Student: An arginine on one helix of our target, a putative F420-dependent enzyme from the Terrabacteria group, meets two phenylalanines and an asparagine from a 69-residue minibinder.

The target is: MHHQAPLTETEMTFVRHQRVARLATSDAQGTPHAIPVCYAFDGQRFYTPLDEKPKSVSPTRLQRVRNIQARPEVALLIDQYEDDWSHLGYVQVHCHAELIDPGHEAHAHALKLLRVRYVQYRAMLLEQQPVIMLTPTRISAWGPALNNQSKGE

The starting binder is: NELTAEELFREFWAAIKYWLSDDDDDGPPSKEEVLERLRIIIKRNHRDGFINDEEFRKLMERLAREAAQ

Tutor: That is Arg122, and the site also includes a target loop bearing Lys53 and Lys55. All structures and outcomes here are computed, not measured, so read each binding effect as a prediction.

Student: Which binds more strongly, S21D or the starting design?

Tutor: They look equivalent in the predictions, so the start remains the running best. The binder's loop residue Ser21 hydrogen-bonds to target Lys53. Aspartate only grazes that lysine, despite its complementary charge.

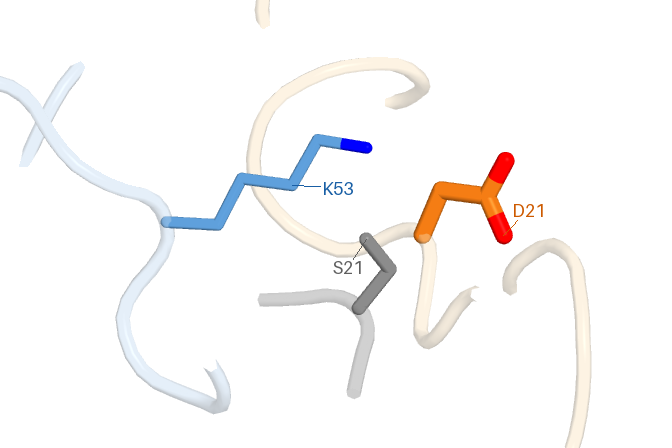
S21D beside target Lys53, with the old side chain gray, the new one orange and target residues blue. Throughout, dashed lines are the polar contacts of just the one model drawn; a bond that most other predictions lack is treated as absent in the text.

Student: How should Y18K rank against the running best?

Tutor: Level in predicted binding, so it isn't kept. Tyr18, on the binder's first helix, rests against target Lys53 and Met124, whereas lysine finds no lasting partner. Two binder loop contacts also disappear, perhaps offset by new packing against target Leu125 and Arg115.

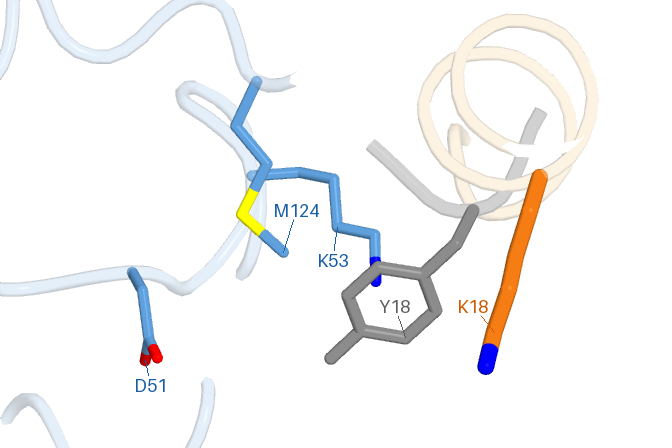
Y18K with target Asp51, Lys53 and Met124.

Student: Does F50I improve binding?

Tutor: No, it is predicted to bind worse. Phe50, in a binder loop, lies against target Arg115, Val116 and Arg122. Isoleucine keeps both arginines but loses Val116, suggesting that the broad ring covers this patch better.

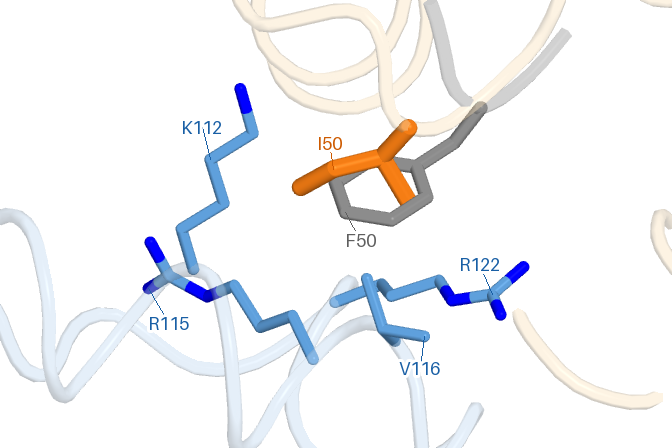
F50I with target Lys112, Arg115, Val116 and Arg122.

Student: Which is stronger, N45R or the running best?

Tutor: The running best, by a large predicted margin. Asn45, on the binder's second helix, hydrogen-bonds to the backbone of target Arg122. The candidate cannot be placed reliably; a long, positive side chain may fit poorly so near the target's arginines.

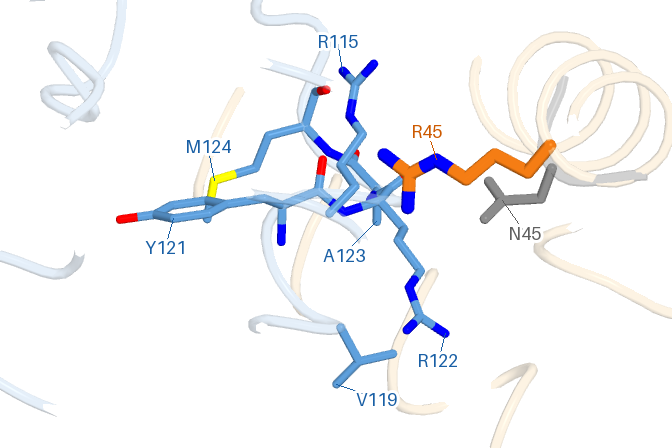
N45R laid onto the earlier design's pose, near target Arg115, Arg122 and Ala123.

Student: Where does I41V rank?

Tutor: Far above the running best in predicted binding, and it takes over. Both side chains sit on the binder's second helix and touch target Ala123. Valine, one carbon smaller, might fit more comfortably, but the unchanged contact doesn't explain so large a gain.

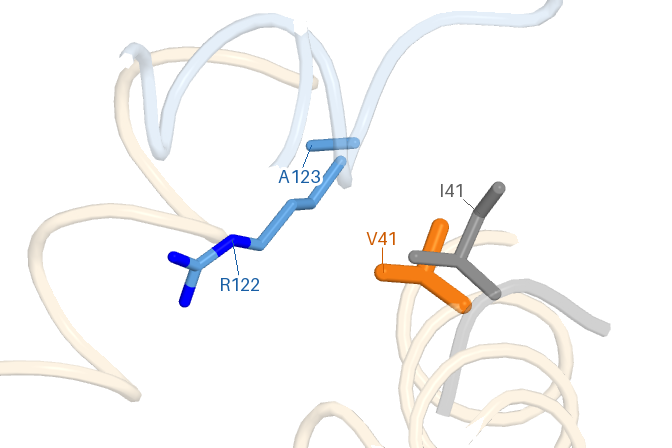
I41V with target Arg122 and Ala123.

Student: With Val41 in place, does S21I help?

Tutor: No, predicted binding drops sharply. Isoleucine loses serine's hydrogen bond to target Lys53 and makes no stable contact. Since aspartate is tolerated without that bond, this loop position may simply need to be polar.

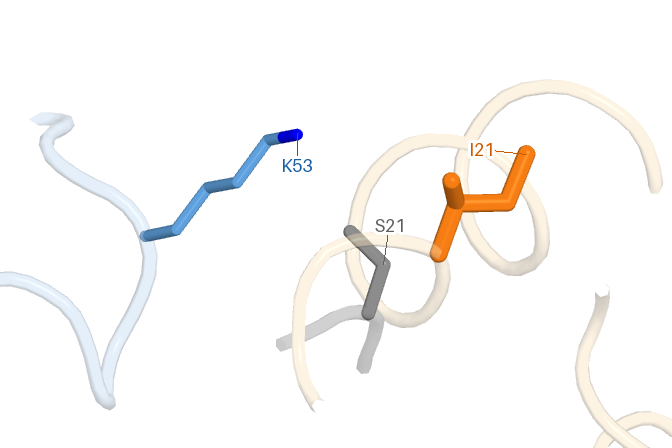
S21I beside target Lys53.

Student: Rank F50S against the running best: which binds more strongly?

Tutor: The running best, according to the prediction. The binder's Phe50 now spans target Lys112, Arg115, Val116 and Arg122, while little serine just brushes Arg122. A new hydrogen bond from binder Asn45 to that arginine apparently cannot replace the ring.

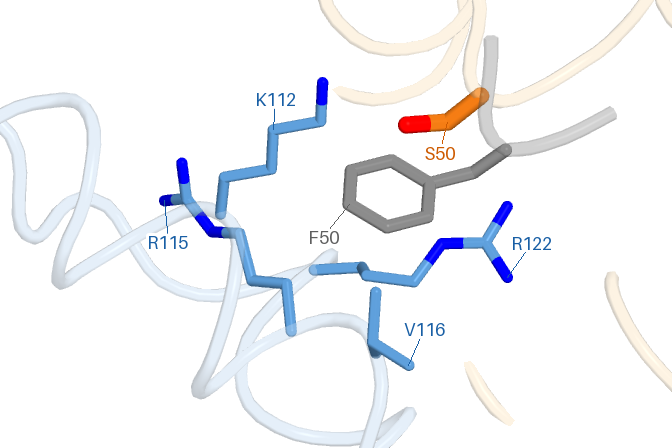
F50S with target Lys112, Arg115, Val116 and Arg122.

Student: How should Y18R, R44I and F50W rank together?

Tutor: Level in predicted binding, and none is kept. Tryptophan covers the same four target residues as phenylalanine. Binder position 18 loses its packing, and replacing Arg44 on the second helix removes a salt bridge to target Glu127 and backbone hydrogen bonds to Arg122 and Met124. It also removes a positive charge near target Arg115. Gains and losses may cancel, but the edits cannot be judged separately.

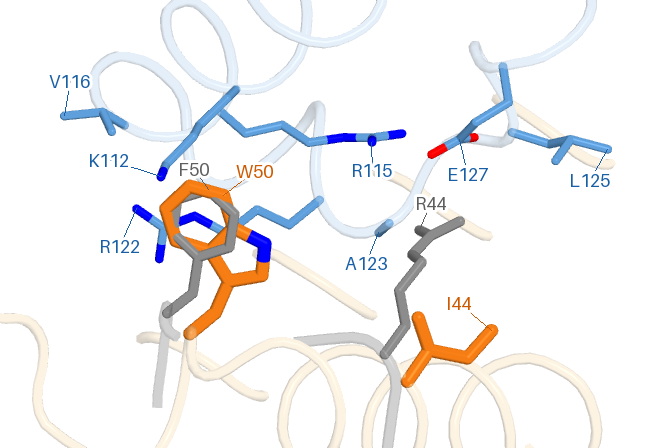
F50W and R44I with target residues including Arg115, Val116, Arg122 and Glu127.

Student: Does F50D make it bind better?

Tutor: No, modelled binding weakens. Aspartate forms a salt bridge with target Lys112 and a backbone hydrogen bond with Arg122, but gives up the ring's packing. Lysine and arginine have long hydrocarbon stems, and covering them seems to matter more here than pairing charges.

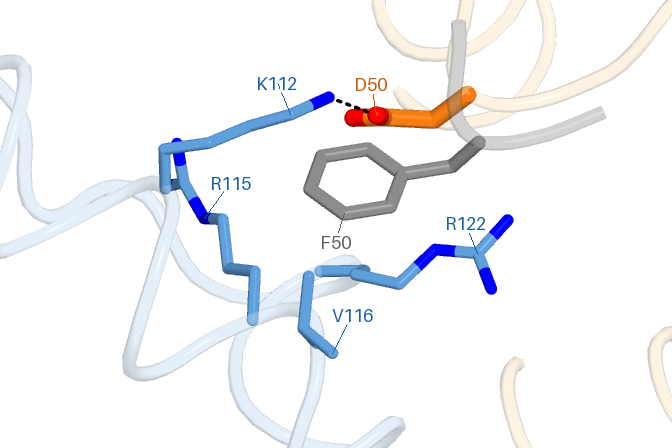
F50D with target Lys112, Arg115, Val116 and Arg122.

Student: Which binds more strongly, L20K or the running best?

Tutor: The running best is predicted to be far stronger. Leu20, ending the binder's first helix, lightly touches target Lys55; lysine instead skims Glu52 and Lys53. Binder Tyr18 loses its packing and Trp19 loses target Leu126, so the harm may come through these neighbors.

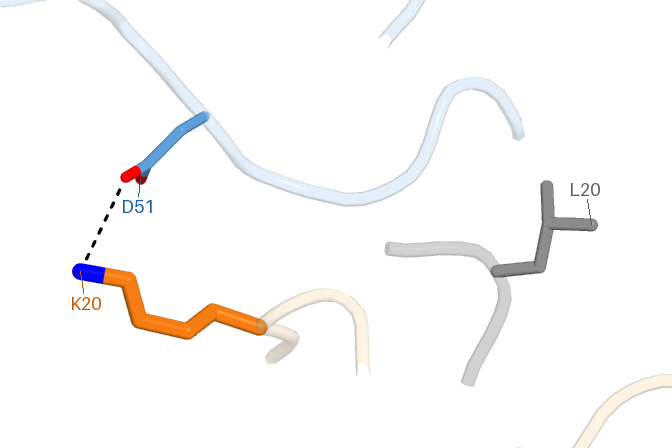
L20K near target Asp51, with the old binder laid onto the new pose.

Student: Where does L3F stand?

Tutor: Above the running best in predicted binding, so it joins I41V. In the binder's opening loop, leucine hardly reaches target Val119, while phenylalanine settles against it. The larger ring plausibly buries more of this hydrophobic spot.

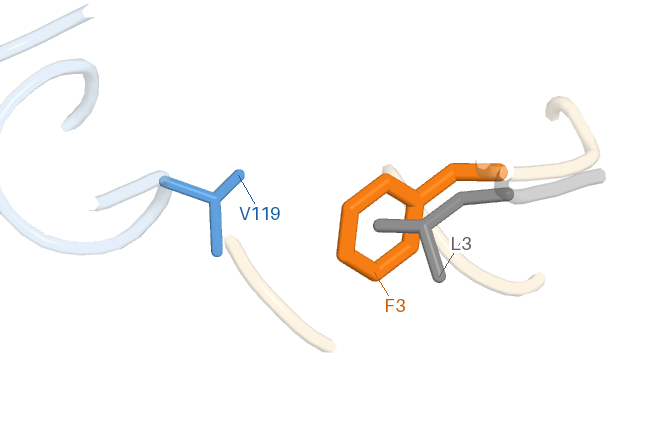
L3F beside target Val119.

Student: Does R44K strengthen binding?

Tutor: No, predicted binding stays about the same, and the running best stands. Lysine keeps the salt bridge to target Glu127 and remains near the like-charged Arg115. It loses the hydrogen bonds to the Arg122 and Met124 backbone, which therefore look dispensable.

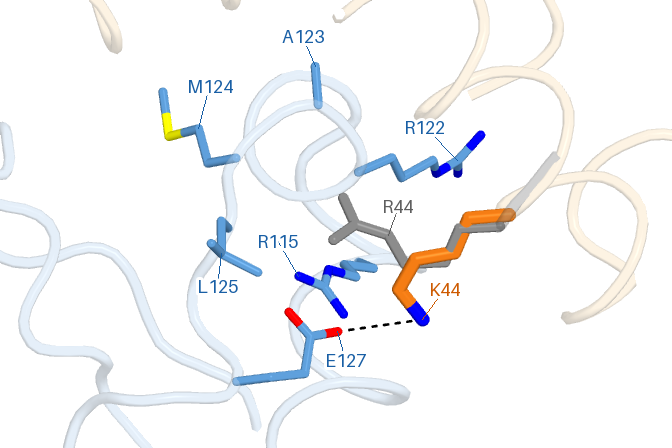
R44K with target residues including Arg115, Arg122, Met124 and Glu127.

Student: Which is stronger, the running best or a candidate with L8S, F12W and D23E?

Tutor: The running best, by far, in the prediction. On the binder's first helix, Ser8 loses a faint contact with target Val119, and Trp12 keeps Ala123 but loses Arg122. In the loop, Glu23 no longer grazes target Ser56. Binder Phe3 and Glu11 also leave Val119, suggesting a shifted helix, though no single edit can be blamed.

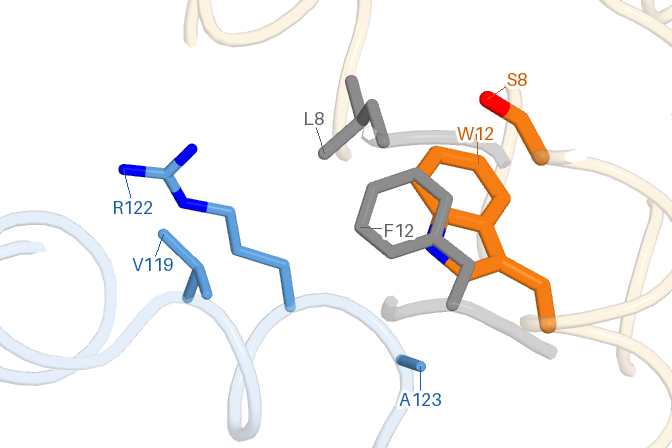
F12W and L8S with target Val119, Arg122 and Ala123.

Student: How should D25L, G27D and R44K rank together?

Tutor: Higher in predicted binding, and all three are carried forward. In the binder's central loop, Asp27 makes a salt bridge and a backbone hydrogen bond with target Lys55, where glycine had no stable contact. Binder Leu20 gains a backbone hydrogen bond to Lys55 too. Position 25 has no regular partner before or after, and Lys44 still pairs with target Glu127. With R44K neutral alone, G27D is a plausible contributor, but it isn't separated from D25L.

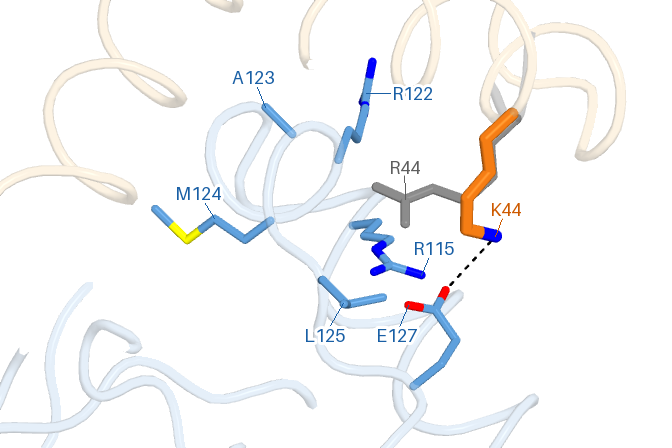
R44K in this candidate, with target residues including Arg115, Arg122 and Glu127.

Student: Does combining K44M, N45Q and F50L help?

Tutor: No, it is predicted to bind far worse. Methionine cannot form the salt bridge to target Glu127, glutamine touches Arg122 without the backbone hydrogen bond, and leucine retains only Arg122 of the ring's four partners. Binder Asp27 also loses its salt bridge. Any of these could contribute.

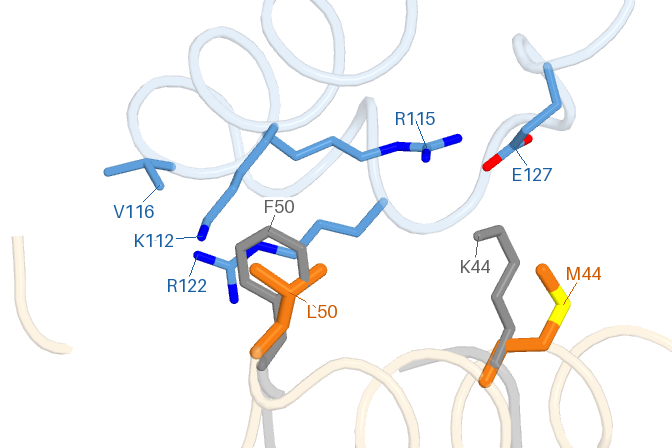
F50L and K44M with target Lys112, Arg115, Val116, Arg122 and Glu127.

Student: Between Y18Q and the running best, which binds more strongly?

Tutor: The running best, with a wide computed lead. Glutamine loses target Met124 and scarcely reaches Lys53, and binder Leu20 loses its bond to Lys55. Lost ring packing cannot be the whole explanation, since lysine is tolerated at position 18 in the starting design. The intervening edits may make tyrosine more important.

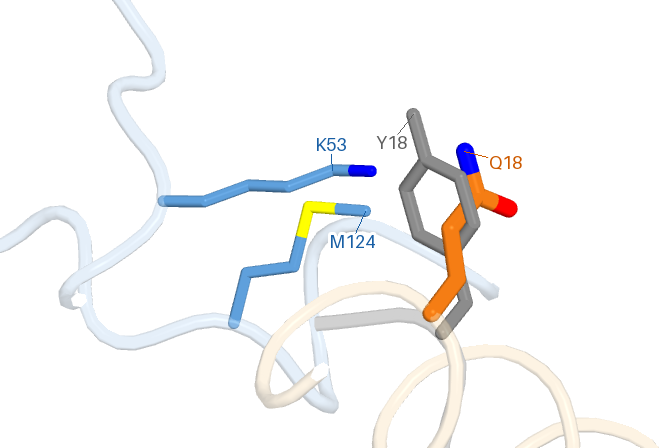
Y18Q with target Lys53 and Met124.

Student: And where does Y18H rank?

Tutor: Below the running best in predicted binding. Histidine's smaller ring keeps target Lys53 but misses Met124, and binder Asp27 loses its salt bridge to Lys55. Partial packing may explain why it costs less than glutamine in this design.

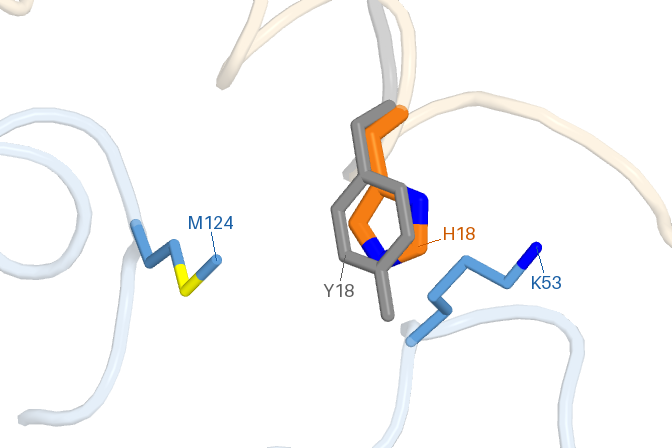
Y18H with target Lys53 and Met124.

Student: Does W19F bind better?

Tutor: No, binding is expected to fall. Trp19, on the binder's first helix, bridges two target segments, touching Asp51 through Pro54 as well as Met124 and Leu126. Phenylalanine retains Lys53, Pro54 and Met124, and seems too small to reach the rest.

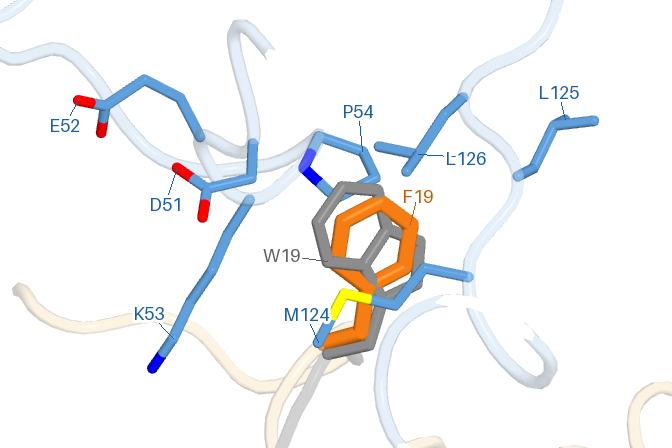
W19F with target Asp51 through Pro54 and Met124 through Leu126.

Student: Rank A15P against the running best: which is stronger?

Tutor: The running best is predicted to be much stronger. Ala15, within the binder's first helix, nestles against target Gln120. The proline candidate has no dependable bound structure. Proline lacks the backbone hydrogen a helix relies on, so it probably distorts this one.

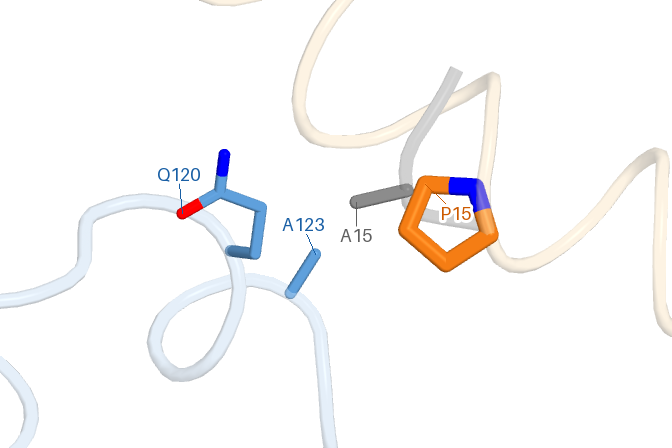
A15P with target Gln120 and Ala123.

Student: Which design is best overall?

Tutor: The one carrying L3F, D25L, G27D, I41V and R44K. Its interface is confidently modelled, and its predicted binding is far better than the start's.

Its sequence is: NEFTAEELFREFWAAIKYWLSDDDLDDPPSKEEVLERLRIVIKKNHRDGFINDEEFRKLMERLAREAAQ

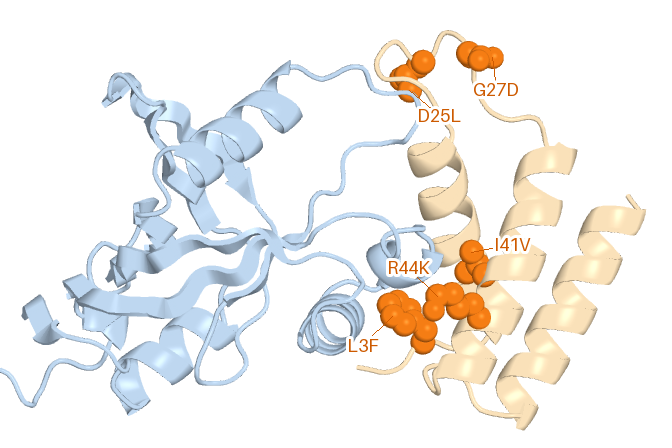
The final complex, with the target pale blue, the binder pale orange and side chains that differ from the start as orange spheres.

Student: What does this target want from a binder?

Tutor: The predictions favor broad aromatic side chains: binder Trp19 between the target's Pro54 and Met124 loops, Tyr18 beside it in the final design, Phe50 across Lys112, Arg115, Val116 and Arg122, and Phe3 on Val119. Tryptophan may also serve at 50, and Phe12 seems worth keeping, though both hints come from combined edits. Against target Ala123, they favor compact valine at binder position 41.

Around that core, they favor binder Asn45 bonded to the target's Arg122 backbone, a polar residue at 21 and probably Asp27 facing target Lys55. Lysine and arginine serve equally at 44. They argue against smaller side chains at binder positions 19 and 50, even an acid at 50 that pairs with the target, and against glutamine or histidine at 18, lysine at 20, isoleucine at 21, arginine at 45 and proline at 15.